Fitting a minibinder to NADH-quinone oxidoreductase chain C

A tryptophan sits on a helix of archaeal NADH-quinone oxidoreductase chain C, offering a broad aromatic face beside a histidine and a glutamate. This patch and the nearby loops are the target for an 81-residue helical minibinder. Every structure described here, and every gain, loss or lack of change in binding, is a computational estimate rather than a measurement.

Target sequence: MDTEIREYQDSWEGEIKGKLESQFPGKLTVTGTETRRVYVKADKAIIHDLCKFLHDELRFEHCASIAGVDMKDYMQVVYHIDNYTTYKGEMVEITTDLPNDDLHVHTVSDIWGGANWHERETWELFGIVFDEHPRLERLLTPDTYEFFPFRKSYKLRGWE

Starting binder: SSYYDRRLAELEAQIDAALAEARKKHQNIVDLLEKKGQMSEEEFERRYEEAVAIYRAAMAIFYELVFQMEITLKLREAANQ

Co-folded model of the target and the binder:
Amino acid sequence: MDTEIREYQDSWEGEIKGKLESQFPGKLTVTGTETRRVYVKADKAIIHDLCKFLHDELRFEHCASIAGVDMKDYMQVVYHIDNYTTYKGEMVEITTDLPNDDLHVHTVSDIWGGANWHERETWELFGIVFDEHPRLERLLTPDTYEFFPFRKSYKLRGWE
Amino acid sequence: SSYYDRRLAELEAQIDAALAEARKKHQNIVDLLEKKGQMSEEEFERRYEEAVAIYRAAMAIFYELVFQMEITLKLREAANQ
């Protein structure tokens, strides 16, 4: 009986998946969905365009977090983007991989004001550079601190 | 002055206080990292995970206040039209 089958192909997360894959063919993969959750793996080159699309076209007006993950052989940046005005609790998670010899990704601080602070934290802790960030300065540690304490390769000064 | 101006001043003070707390929790992580060679790897990892969780909870408070400030600024702008 089809009357008990939810219309999950017409779900919010199904619609977002379709819009993202259509807009960025071959540049991202929707790796999964859950109720009010969409998980996206994206090429670092499209992060700004993807975030601008989420904000301008899909009305995601809040960047809840930006975090680094040290995968040892590469770094990841993880974004949690939501919509606080219409669908509270709806969230897109974006992950992007950065090769260890190119720890750069474009800032999204021009899209969401709160991203400014998240990116400063992430840079300070991991050394991930957010290109075009207006003020990528230490937030937590003294200005003279030259290390990135959340990297797995972090070593105490003077130790082997 | 208006309700929004007073609320924004209060939020600025709360944000400053929240950042100060986050800095303290971050310093605890740095202090722990400098003691890494003085304990077992298992004890270090346990303490490190706990310290990071406490730091992240402090930062969550800071980020929530920043978000409230952004909303309040939008509401003031709408009220001043």

In the starting model, the binder's first helix runs along the target's loops, from L139 toward F150. Its second helix crosses the target's W117, H118 and E121 and reaches Y84. Each trial makes substitutions in the running best, which is initially this starting binder.

Trial 1 makes Y48I, and predicted binding is essentially unchanged. The tyrosine, on the second helix, only grazes the target's F150, and isoleucine finds no lasting partner, so there seems little to lose. The starting design stays.

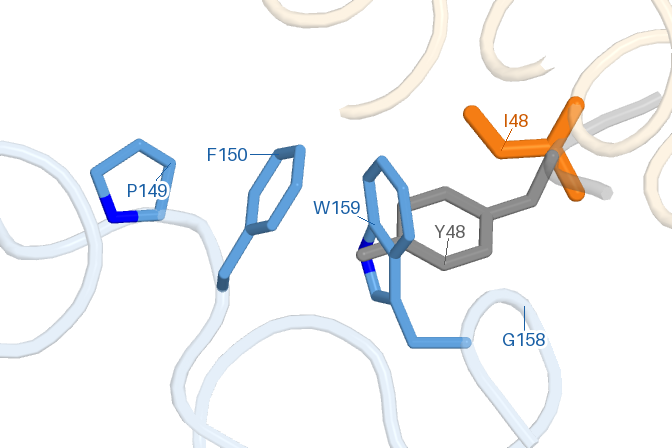
Y48I near target P149, F150 and W159, with the old side chain in gray, the new one in orange and target residues in blue. Throughout, dashed lines are the polar contacts of just the one model drawn; the description keeps to bonds found in a majority of the models.

In trial 2, E34V+Y63M is predicted to weaken binding greatly. Binder E34 had rested against target L156, while Y63 lay against target W117, H118 and E121, hydrogen bonding to the latter two. Methionine lacks the hydroxyl for such bonds, but the variant cannot be placed reliably, and either substitution could be responsible.

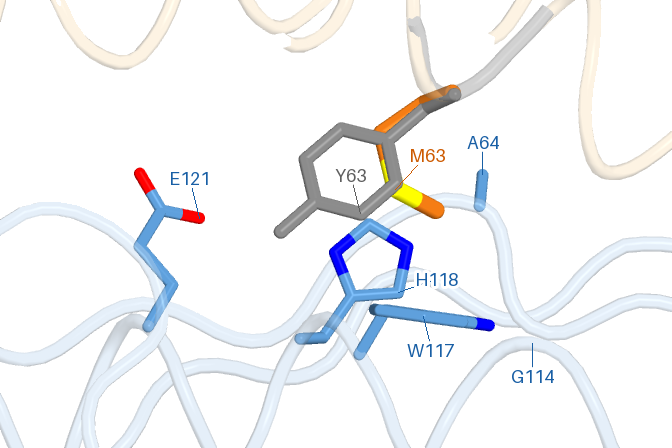
Y63M, laid onto the earlier design's pose, beside target W117, H118 and E121.

With E41R+K74V in trial 3, predicted affinity increases. On the second helix, E41 had no stable contact, whereas arginine lies against target W159, plausibly because its flat, positive end suits an aromatic ring. The binder's loop residue K36 also engages W159 and the nearby backbone. V74 gives up the lysine's hydrogen bond to target Y84. The two effects cannot be separated, and both substitutions enter the running best.

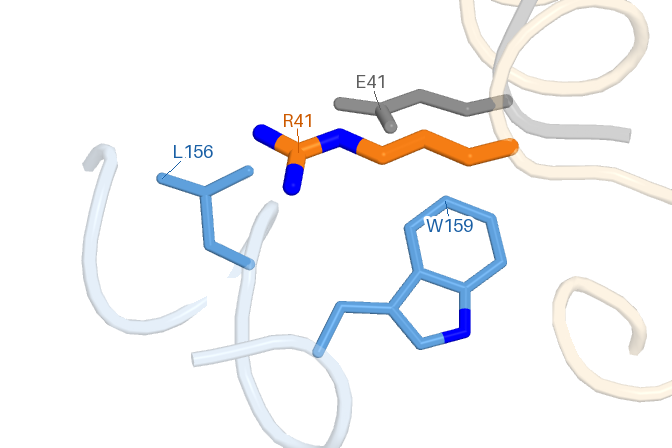
E41R with target L156 and W159.

Trial 4, R23E+K36A, sharply reduces predicted binding. R23, on the first helix, had hydrogen bonded to the backbone of target L139, and K36 to that of Y154, K155 and R157. Neither glutamate nor alanine has a side chain that can donate to backbone carbonyls, which may explain why no dependable binding arrangement emerges.

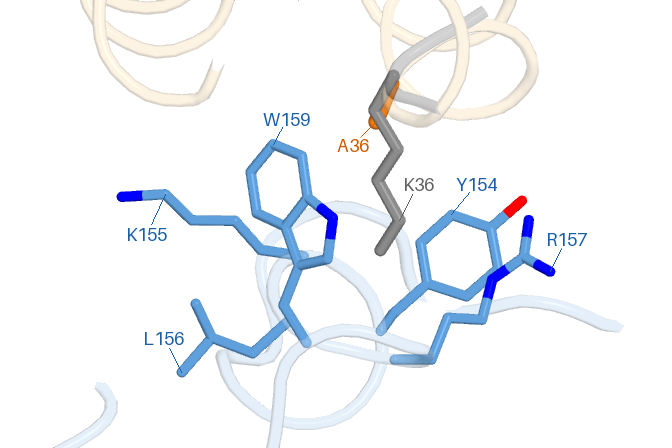
K36A, laid onto the earlier design's pose, near target Y154, K155, R157 and W159.

Trial 5 tests Y63Q alone, and predicted affinity decreases steeply. The tyrosine had combined close packing and hydrogen bonding at target W117, H118 and E121, and without it the binder's placement is uncertain. Glutamine can form hydrogen bonds too, so the ring's shape and reach probably matter.

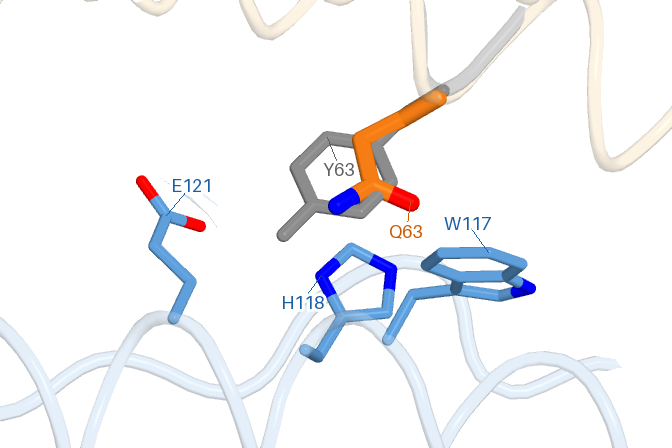
Y63Q, superimposed on the earlier design's pose, with target W117, H118 and E121.

H26Y, in trial 6, is predicted to strengthen binding. This first-helix histidine touched target L125 and L140. Tyrosine keeps both and extends to T141 and P149, although binder Y55 loses touch with L125. A less polar side chain may suit this largely hydrophobic patch. Y26 is carried forward.

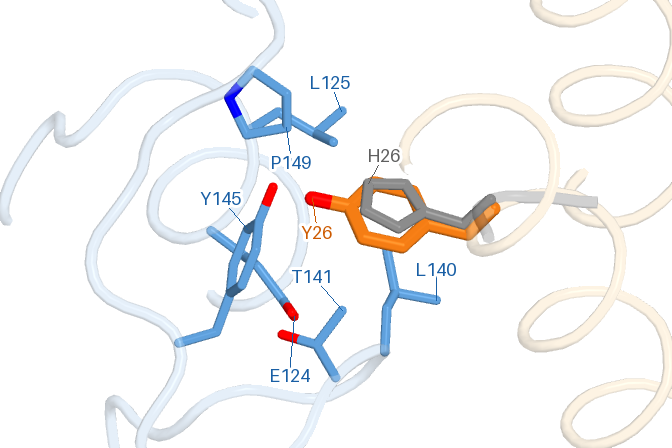
H26Y among target L125, L140, T141 and P149.

Trial 7 brings Y26W+I71T, and predicted binding is greatly reduced. Tryptophan retains the tyrosine's partners and adds target F150. On the second helix, however, threonine loses the isoleucine's contact with target Y84, and binder Y63 loses its hydrogen bond to H118. The bulkier ring might shift the binder, or I71 might be an important support; the pair leaves this open.

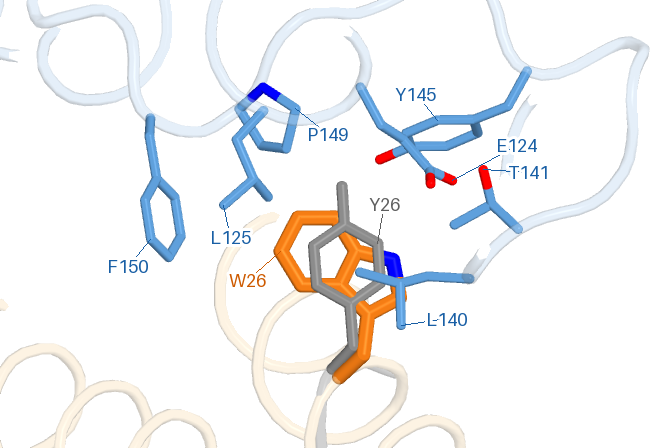
Y26W among target L125, L140, T141, P149 and F150.

Predicted affinity decreases with Y26K+L33F in trial 8. Lysine forms a salt bridge with target E124, but it also approaches the positive R138 and no longer reaches P149. Phenylalanine adds target F147 and K155 to the leucine's contacts, while binder I29 and V30 part from F150 and Y145, respectively. Placing a charge among leucines may cost more than the salt bridge returns, though L33F could also contribute.

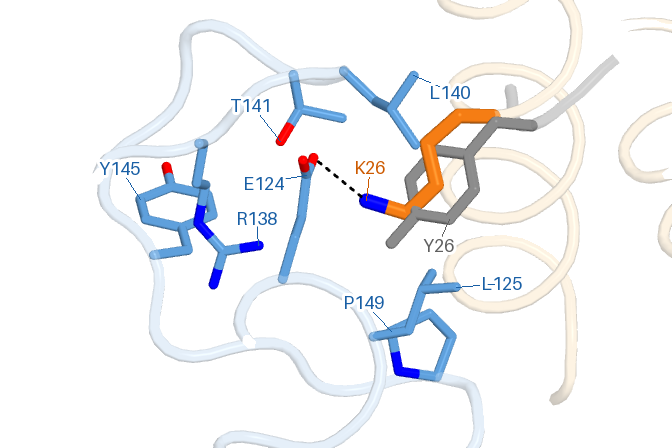
Y26K with target E124, L125, R138 and L140.

Trial 9 makes V30L, and predicted binding is improved. Valine, on the first helix, touched only target Y145, while leucine also reaches P149. The extra carbon seems to fill space against the loop without adding a polar group. L30 joins the running best.

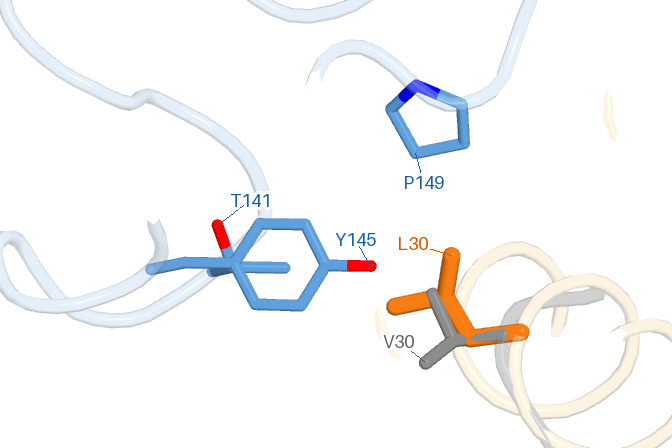
V30L beside target T141, Y145 and P149.

In trial 10, L19A is predicted to weaken binding substantially. The first-helix leucine had nestled against target L139, and alanine is too short to keep that contact. This hydrophobic pairing appears to be an important anchor.

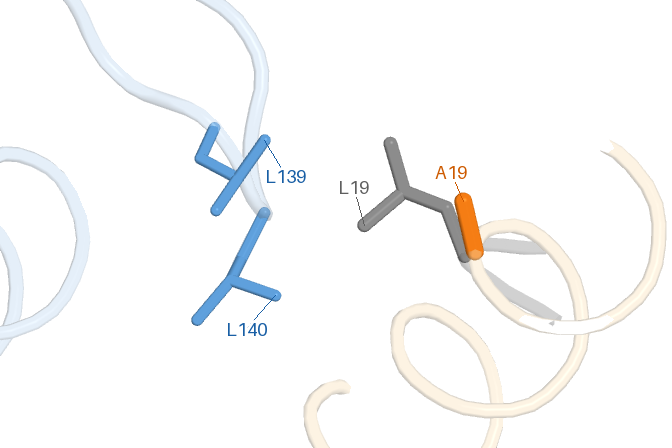
L19A opposite target L139 and L140.

Trial 11 combines F44L+E70R, with a large decrease in predicted affinity. At opposite ends of the second helix, F44 had leaned on target K155 and W159, while E70 brushed H62, Y84 and G114. The variant has no trustworthy modelled position, so the contacts cannot say whether the lost ring or the reversed charge matters more.

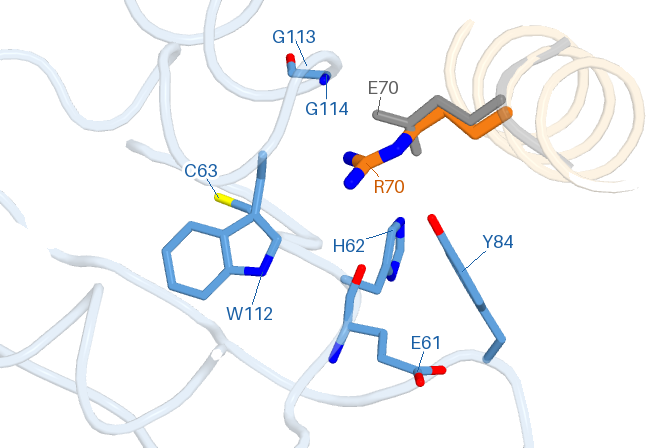
E70R, laid onto the earlier design's pose, near target H62, Y84, G113 and G114.

For R41Q+Y63M, trial 12, predicted binding is reduced. Glutamine lets go of target W159, and binder K36 loses its bond to the R157 backbone. Methionine still fits against target W117, H118 and E121, but without the tyrosine's hydrogen bonds. Packing alone may be an incomplete replacement, although the losses around W159 could equally explain the result.

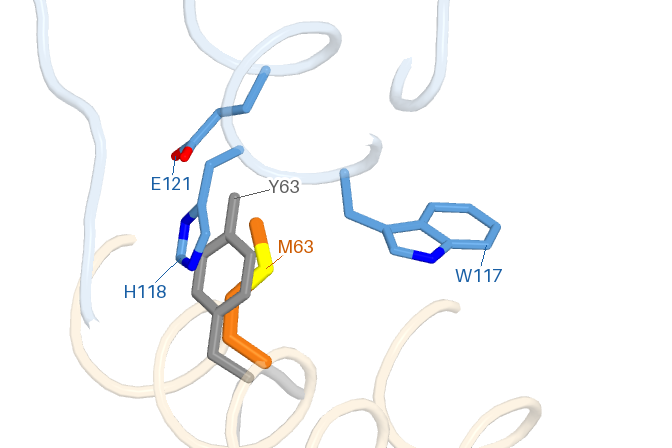
Y63M against target W117, H118 and E121.

Trial 13, Y26L, leaves predicted binding about the same. Leucine keeps target L125, L140 and T141 and adds F150, while binder Y55 and M59 gain contact with L125 and L140, respectively. An aromatic ring is apparently unnecessary here. The running best keeps Y26.

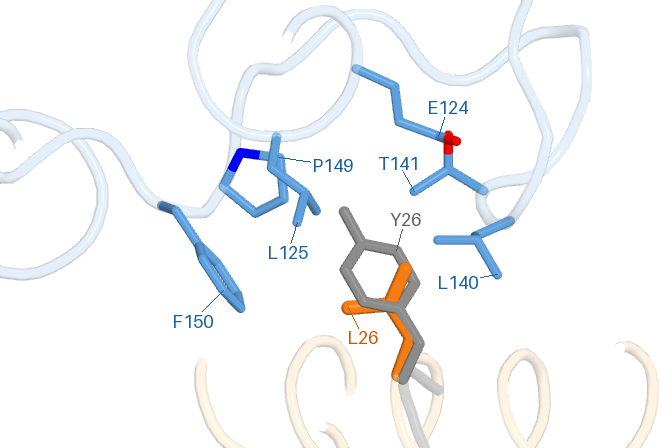
Y26L among target L125, L140, T141 and F150.

Trial 14 pairs I15M+Y26T, and predicted affinity increases. On the first helix, methionine just reaches target W117, where isoleucine had no steady partner. Threonine retains only target L140, but its neighbours make new contacts: binder L30 with T141, L33 with P149 and Y55 with L125. Binder M59 leaves E121. A smaller residue at 26 may let the helices settle differently, though neither substitution is tested alone. Both are kept.

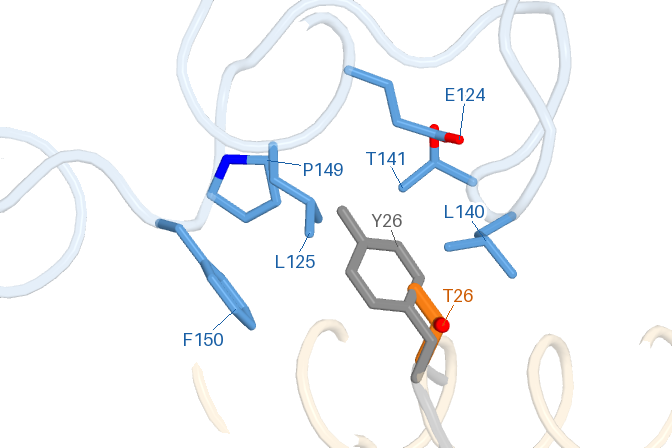
Y26T with target L125, L140, T141 and P149.

In trial 15, L33H+K36A is predicted to weaken binding. Histidine gains a hydrogen bond to the backbone of target Y154 and touches K155, but gives up P149. Alanine only skims G158 and W159, losing the lysine's bonds to the K155 and R157 backbone. The new contacts apparently do not make up for the combined losses, and the running best stands.

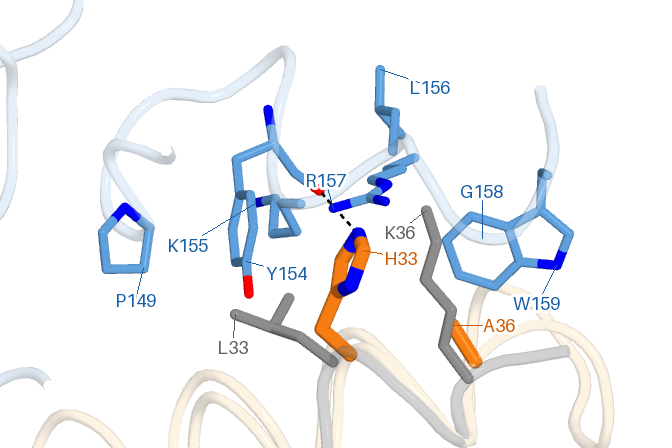
L33H+K36A beside target P149, Y154, K155, R157 and W159.

The best design overall comes from trial 14. It carries I15M+H26T+V30L+E41R+K74V, and its predicted binding is greatly improved over the start.

Final binder: SSYYDRRLAELEAQMDAALAEARKKTQNILDLLEKKGQMSREEFERRYEEAVAIYRAAMAIFYELVFQMEITLVLREAANQ

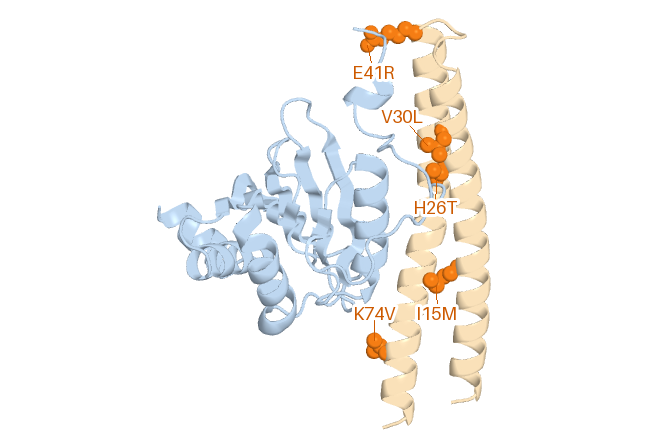
The whole final complex, with the target in pale blue, the binder in pale orange and side chains that differ from the start as orange spheres.

The predictions favor a binder with tyrosine at 63, supplying both a ring and hydrogen bonds to target W117, H118 and E121. They also favor leucine at 19 against target L139, and leucine at 30 against Y145 and P149. Single substitutions support all three choices. Position 26 is more tolerant, accepting tyrosine, leucine or, alongside M15, threonine.

Paired substitutions give less certain support for hydrogen bond donors at 23 and 36 facing the target's backbone, for arginine at 41 and phenylalanine at 44 beside target W159, and for aliphatic side chains at 33 and 71. The predictions argue against shortening L19 to alanine or exchanging Y63 for a flexible side chain, and more tentatively against tryptophan or lysine at 26 and arginine at 70. They favor judging each new contact together with whatever is lost elsewhere along the interface.